Nanobody recognition of LsrG

The target was LsrG from Alphaproteobacteria, an enzyme that modifies the bacterial signal autoinducer-2. The site comprised a strand near its C-terminus and the neighbouring helices, and the binder was a nanobody of 124 residues.

Target sequence: MYVVCVTFTLKAEAKERFMPLMLAQARNSLALEPECLQFDVCSNEQTHEVFLYEIYASEDAFQVHLATTHFKDFDVAVRDLIADKAVSTFGDVVIGS

Starting nanobody: QVQLVESGGGLVQAGGSLKVSCAASGRVSSLHDMAWFRQAPGKEREFVSGITRGGTTKYADSVKGRFTISRDNTKNTVSLQMDSLKPEDTAVYYCAAMWFRTNNYRFPELYQYWGQGTQVTVSS

Structure prediction before any mutation:
């Protein structure tokens, strides 16, 4: 398993435009990438933050995800809506409570 | 938009030294991590060295102790000093940059901006 956590901090008033694009990308990854095992989109209704919790079968599966047309199109489409982005990856998945 | 331009490649004998540099222009304030990748003929592009905006450095095991990355945020340049060069270091060296923060610096696909590359040739 390979875990990817993404935090977007959106620009003011960008959430309405961002969320449909983000949800479409999440659905595309789950439908088109057999090794994308989980893709959660989380937001707080009162903040500019959107958090992604993604699980891939392997590190290579994440590299495949990054190379897909649907991800690349998403990445370009949302770039001007995002004030900040952080990507954290974890290859050593341990059982937690 | 960001543009990256490499310089300083060339031909050098094994055991010699060479310095490659990368100049960034455009919206450089948006950049976080910058890195050097290399690609030998018939091989995949591989991570060589990276440096964060705060100066934290990373190296591939194959170059540790021989290569030194440095970054000048005032001049928006990243340099790679390559010492004790081996024929196996022969490759096109690419400068790369990303606009977000990450703990994953080795994947070429995470980098949004790339230079055209500079050839480094190490003769035996």
């Amino acid at each position: 398993m390979y875990v990817v956590c993404v935090t977007f901090t959106l620009k003011a008033e960008a959430k309405e435009r961002f969320m449909p694009l983000m949800l479409a990308q999440a659905r595309n990854s789950l439908a088109l990438e057999p090794e994308c095992l989980q893709f959660d989109v989380c937001s707080n209704e009162q903040t500019h933050e959107v958090f992604l919790y993604e699980i891939y079968a392997s590190e290579d599966a994440f590299q495949v995800h990054l190379a897909t047309t649907h991800f690349k199109d998403f990445d370009v489409a949302v770039r001007d809506l995002i004030a900040d982005k952080a990507v954290s990856t974890f290859g050593d998945v341990v059982i937690g409570s | 938009q960001v543009q990256l331009v490499e310089s300083g490649g060339g031909l050098v004998q094994a055991g010699g030294s060479l310095k490659v540099s990368c100049a960034a222009s455009g919206r450089v304030s948006s950049l976080h991590d910058m890195a050097w990748f290399r690609q030998a003929p018939g091989k995949e592009r591989e991570f060589v060295s990276g440096i964060t905006r705060g100066g934290t450095t990373k190296y591939a095991d194959s170059v540790k102790g021989r290569f030194t990355i440095s970054r000048d945020n005032t001049k928006n340049t990243v340099s790679l000093q390559m010492d004790s060069l081996k024929p196996e270091d022969t490759a096109v060296y690419y400068c790369a940059a990303m606009w977000f923060r990450t703990n994953n610096y080795r994947f070429p696909e995470l980098y949004q901006y790339w230079g055209q590359g500079t050839q480094v040739t190490v003769s035996s």

Residues are numbered sequentially along each chain, not by an antibody convention. Nothing was measured in a laboratory: every structure and outcome was computed. Each step mutated the reference, meaning the best design so far, and was compared with it. Binder positions 99 to 113 lay in the CDR3 loop.

Step 1. N104G+F107S+L110F changed three binder residues. N104 had hydrogen-bonded to target Y2 and T89, F107 had rested against target E59, F62 and Q63, and L110 against target F62 and L66. In the prediction, the mutant looked like a wash and was not kept. G104 and S107 made no lasting contact, while F110 reached target F62, V87 and T89, so the new ring may have offset the losses.

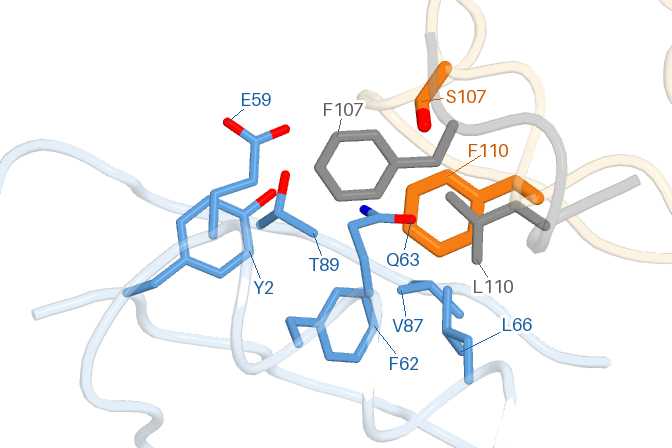
L110F and F107S near target F62, L66 and V87, with old side chains gray, new ones orange and target residues blue. Dashes in these pictures mark polar contacts in a single prediction; the text counts only contacts that most of the models share.

Step 2. T102L replaced a threonine that lay against target V87 and hydrogen-bonded to its backbone. Once it was introduced, the nanobody became a far weaker binder in the model, and no reliable placement emerged. Leucine is larger and has no hydroxyl, so it probably could not fill a small polar role beside the strand.

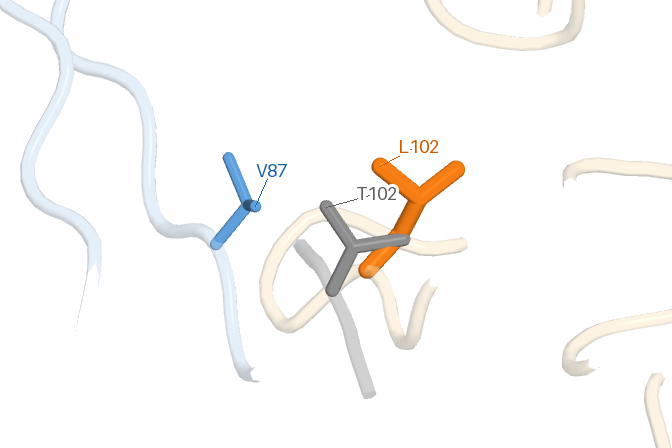
T102L beside target V87.

Step 3. W99Y exchanged a tryptophan that had leaned on target R79, I82 and K85. The mutation strengthened the predicted interaction and entered the reference. Y99 lay against target D75, R79 and K85 and hydrogen-bonded to D75 and K85, although binder F107 lost touch with target F62. A ring bearing a hydroxyl plausibly suited this patch, where charged groups sit at the ends of hydrocarbon chains.

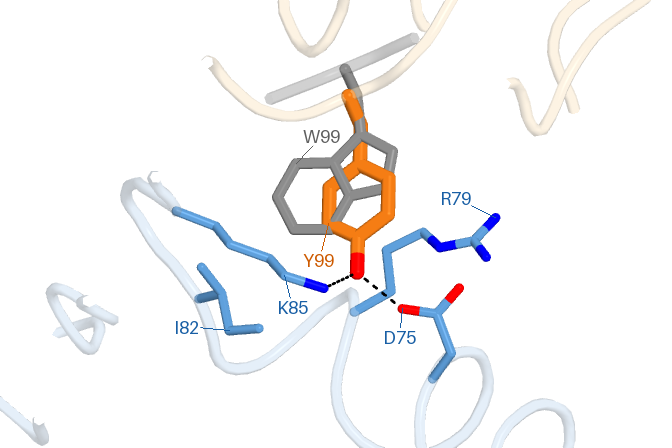
W99Y among target D75, R79, I82 and K85.

Step 4. N104Y put a large ring in place of the asparagine bonded to target Y2 and T89. After this mutation, the predicted affinity was far lower, and the binding geometry was uncertain. Since glycine had been tolerated here alongside other mutations, crowding seemed a likelier cause than the lost hydrogen bonds alone.

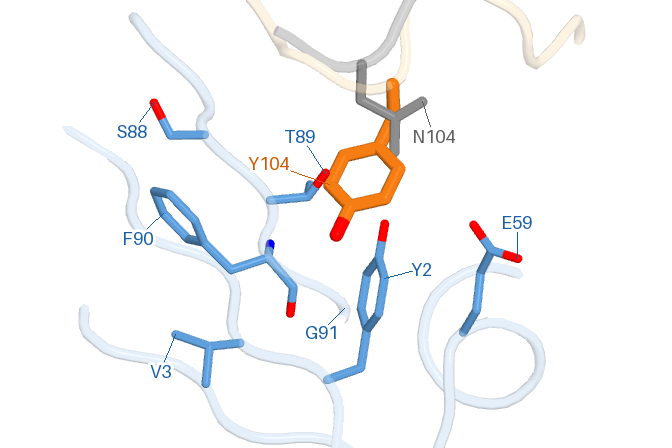
N104Y, laid onto the earlier design's pose, near target Y2, S88 and T89.

Step 5. N103H altered a residue that paired backbone to backbone with target V87, touched S88 and hydrogen-bonded to the backbone of T89. Introducing it lowered predicted binding sharply, leaving no trustworthy complex to inspect. Histidine can form hydrogen bonds, but its ring may not have fitted where the compact amide met the strand.

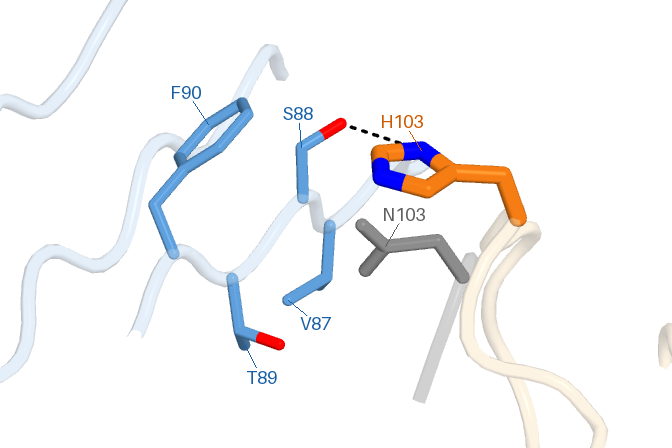
N103H beside target V87, S88 and T89.

Step 6. R101N replaced an arginine that formed a salt bridge with target D84 and backbone hydrogen bonds with K85 and V87. The mutant looked like a large step backward in the model, which could not settle on a placement. A short, neutral asparagine cannot form that salt bridge, which may have held the loop in register.

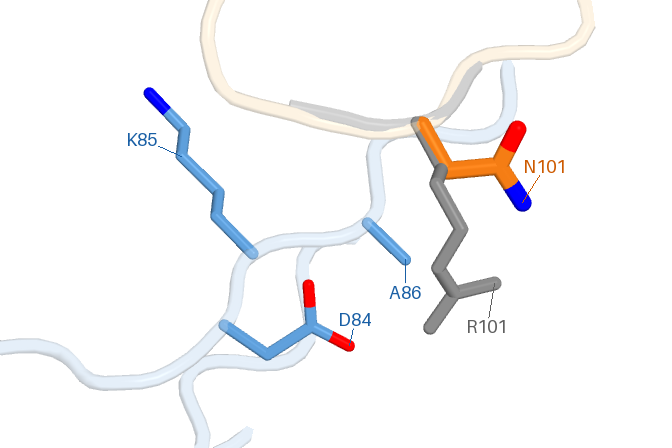
R101N beside target D84, K85 and A86.

Step 7. F107M changed a phenylalanine that by now touched only target E59 and Q63. With methionine there, the nanobody became a much tighter predicted binder and the new reference. M107 contacted target E59, F62 and Q63, while binder E109 gained contact with Q63 and binder L110 with F62. The flexible chain probably followed the helix surface better than a rigid ring and let its neighbours settle.

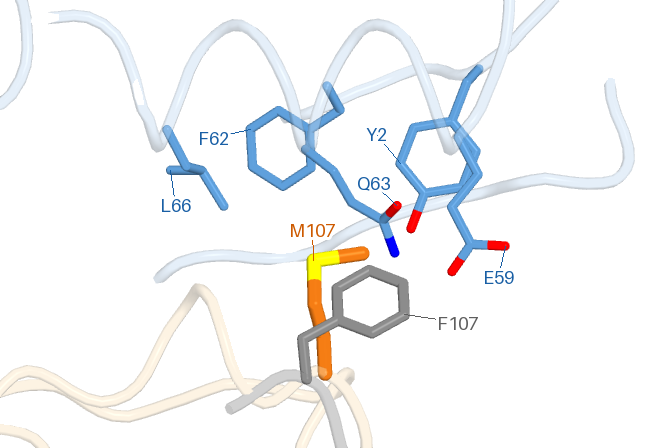
F107M against target E59, F62 and Q63.

Step 8. E109D shortened a glutamate that rested on target Q63 and L66. The mutation left the computed interaction essentially alone and was not retained. D109 only grazed those two residues, which suggested that the glutamate's contacts had contributed little.

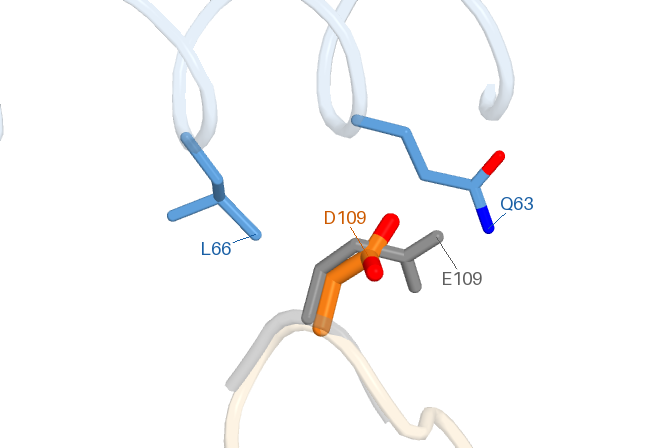
E109D near target Q63 and L66.

Step 9. F100D put an acid in place of a ring lying on target K85 and V87. Afterwards the predicted affinity was far lower. D100 still touched both and formed a salt bridge with K85, and binder R101 gained contact with target A86, but binder Y99 lost its hydrogen bond to K85. The new charge pair apparently did not repay the loss of that bond and of nonpolar cover over V87.

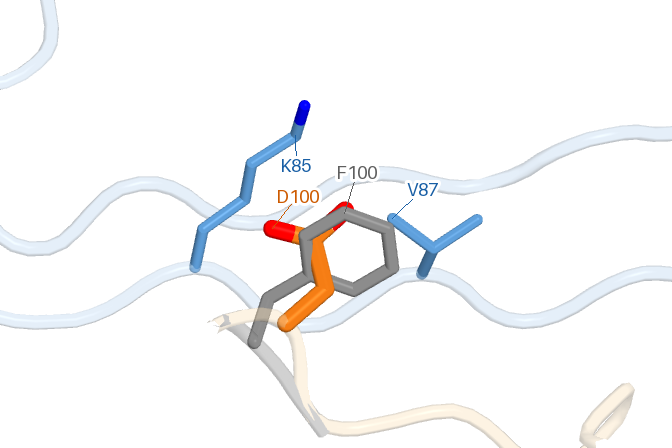
F100D against target K85 and V87.

Step 10. S30D+L31I+E109A combined two mutations in CDR1, at residues without any persistent target contact, with truncation of the glutamate on target Q63 and L66. Introducing them raised predicted binding, and all three passed into the reference. D30 brushed target R79, I31 stayed clear of the target, and A109 only skimmed Q63 and L66. An acid near R79 may have helped, but these faint contacts did not explain the gain or single out one mutation.

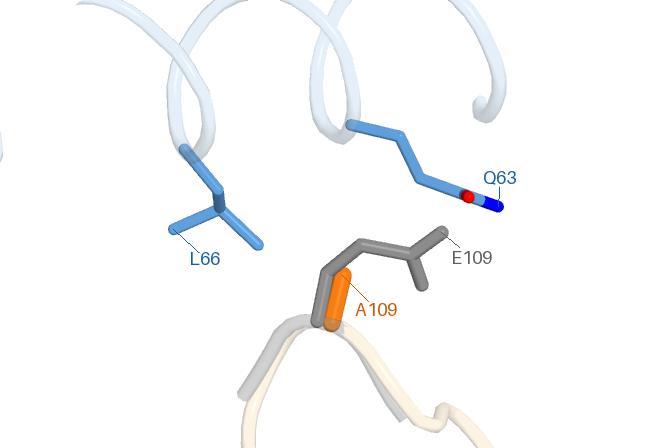
E109A near target Q63 and L66.

Step 11. R101H+N104S+M107F altered the arginine paired with target D84, the asparagine bonded to target Y2 and T89, and the methionine on the helix. This mutant looked like a major setback in the prediction. H101 kept the backbone bonds but lost the salt bridge, S104 held only T89, and F107 touched only target E59. The losses at 101 and 107 agreed with steps 6 and 7, although their shares could not be separated.

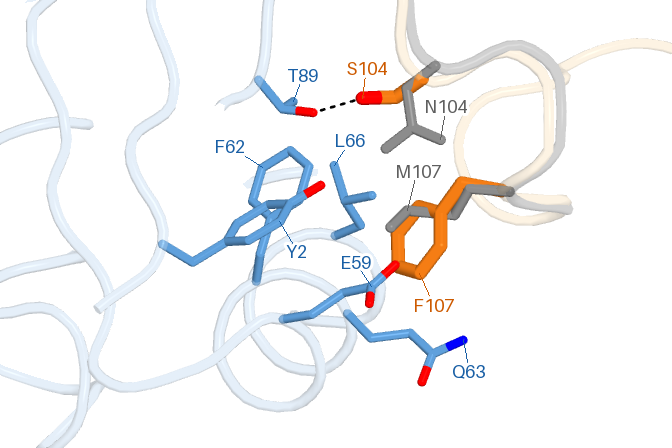
M107F and N104S near target Y2, E59, F62 and T89.

Step 12. N103Y placed tyrosine at the asparagine that ran along target V87, S88 and T89. Once it was introduced, the binder became far weaker in the model. Y103 made only glancing contact with V87, the position's hydrogen bonds were gone, and binder N104 no longer nestled against T89. The ring probably pushed the loop off the strand.

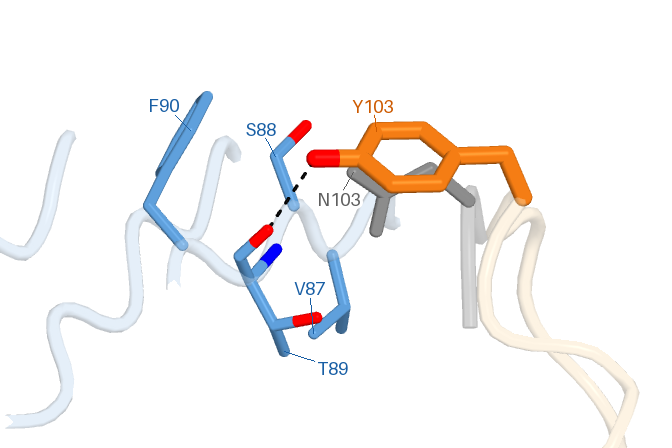
N103Y beside target V87, S88 and T89.

Step 13. K58R+Y99W+Q112N changed a CDR2 lysine with no regular target contact, the tyrosine bonded to target D75 and K85, and a glutamine grazing target D75 and R79. The combination left the predicted interaction about where it was, and the reference stood. R58 remained out of contact, N112 brushed only D75, and W99 lay on R79, I82 and K85 without hydrogen bonds. Binder D30 gained a salt bridge with R79, which may have masked the cost of losing the tyrosine.

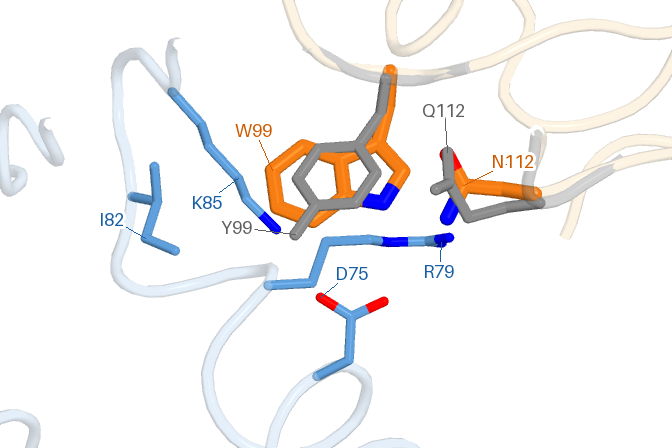
Y99W and Q112N near target D75, R79, I82 and K85.

Step 14. M107N substituted a short amide for the methionine lying across target E59, F62 and Q63. After it, the computed affinity was lower. N107 hydrogen-bonded to Q63 but gave up the packing on all three, so one polar bond seemed a poor exchange for a close nonpolar fit.

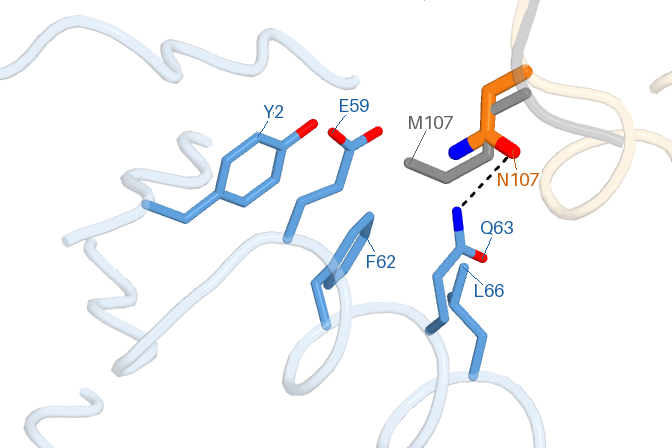
M107N near target E59, F62 and Q63.

Step 15. N103V placed a small, branched, nonpolar residue at the asparagine bonded to target V87 and T89. Introducing it greatly lowered predicted binding. V103 scarcely reached V87. Binder N104 gained a bond to the backbone of T89 but lost target Y2, and binder M107 lost target Q63. As valine is no bulkier than asparagine, the position evidently needed the amide's shape and hydrogen bonding as well as modest size.

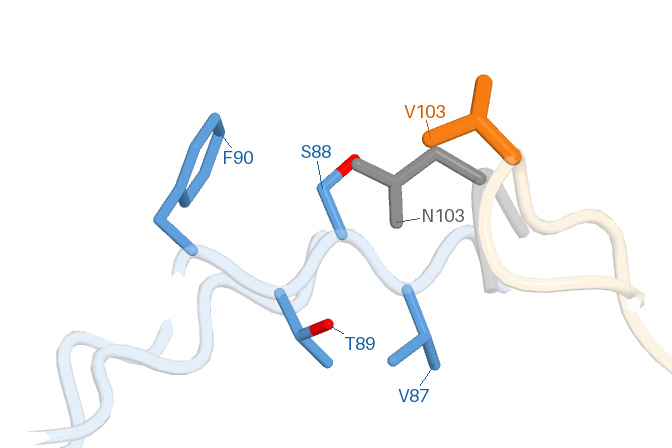
N103V beside target V87, S88 and T89.

Step 16. Y99W+F100Y+Y113N changed the tyrosine bonded to target D75 and K85, the phenylalanine on target K85 and V87, and a tyrosine hydrogen-bonded to target R79. The mutant looked like a step backward in the model. Y100 preserved its contacts, but W99 touched only target I82 and K85, and N113 had no stable partner. Binder D30 again paired with R79, while binder R27 came close to that like charge. Lost hydrogen bonds and repulsion may both have contributed.

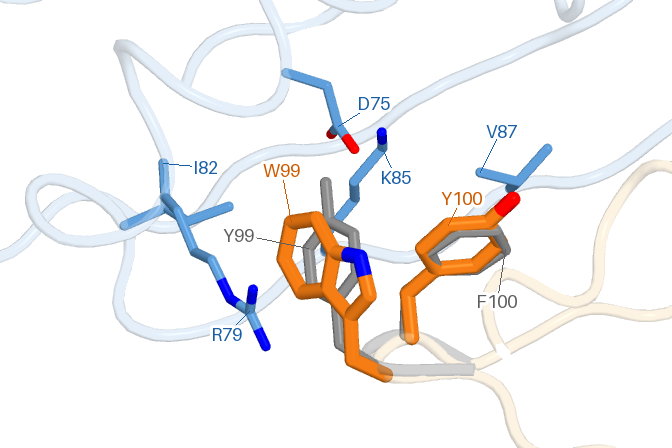
Y99W and F100Y near target D75, R79, K85 and V87.

Step 17. M107Y replaced the methionine on target E59, F62 and Q63 with tyrosine. Once it was in place, the nanobody became a much weaker predicted binder. Y107 touched only E59, like the phenylalanine in step 11, again suggesting that a rigid ring fitted this helix less well than methionine.

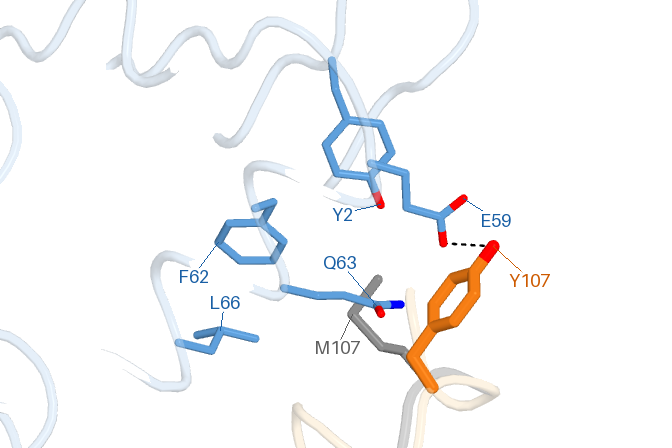
M107Y near target E59, F62 and Q63.

Step 18. M107P+L110I+Y113F altered the same methionine, the leucine on target F62 and L66, and the tyrosine bonded to target R79. Together they severely weakened the predicted interaction, and no dependable arrangement was found. Proline restricts the backbone, isoleucine branches closer to it than leucine, and phenylalanine lacks the hydroxyl, so any of the three could have contributed.

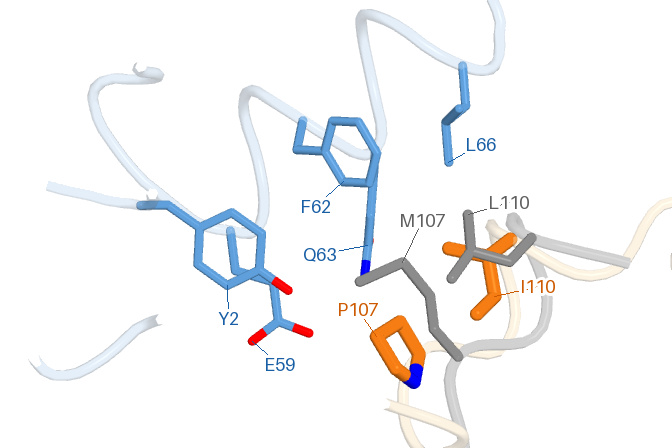
M107P and L110I near target F62, Q63 and L66.

The best design overall was the reference established in step 10, carrying S30D+L31I+W99Y+F107M+E109A. It was predicted to bind far better than the starting nanobody, and its interface was modelled with confidence.

Final nanobody: QVQLVESGGGLVQAGGSLKVSCAASGRVSDIHDMAWFRQAPGKEREFVSGITRGGTTKYADSVKGRFTISRDNTKNTVSLQMDSLKPEDTAVYYCAAMYFRTNNYRMPALYQYWGQGTQVTVSS

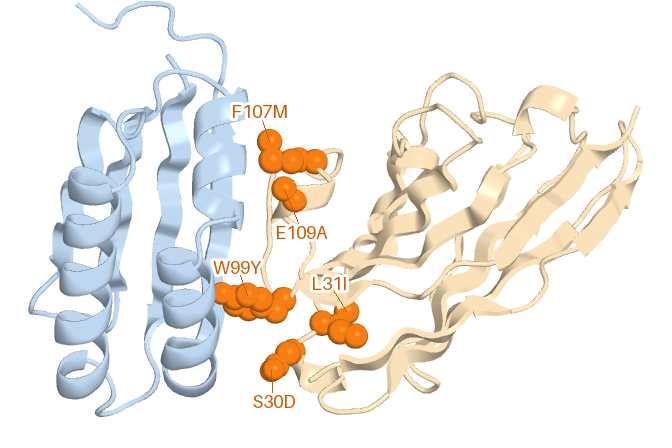
The whole final complex, with the target pale blue, the binder pale orange and the side chains that differ from the start as orange spheres.

The predictions favored a CDR3 paired closely with the target strand from D84 to T89. That meant a long, positive arginine at binder position 101 for target D84, a small hydroxyl-bearing threonine at 102, and asparagine at 103, where every substitute tried fared far worse. Asparagine also served at 104, and a nonpolar ring at 100 covered target K85 and V87.

On the helix carrying target F62 and L66, they favored flexible methionine at binder position 107, with leucine retained at 110, while 109 needed no large side chain. At the charged patch, they favored tyrosine at 99 for target D75 and K85, though tryptophan was tolerated in one combination. Binder Y113 bonded to target R79, and binder R27 paired with target D80, but neither was tested alone. The changes to avoid, by these predictions, were bulk at 102 to 104, loss of the charge at 101, an acid at 100, and a ring or short amide in place of M107.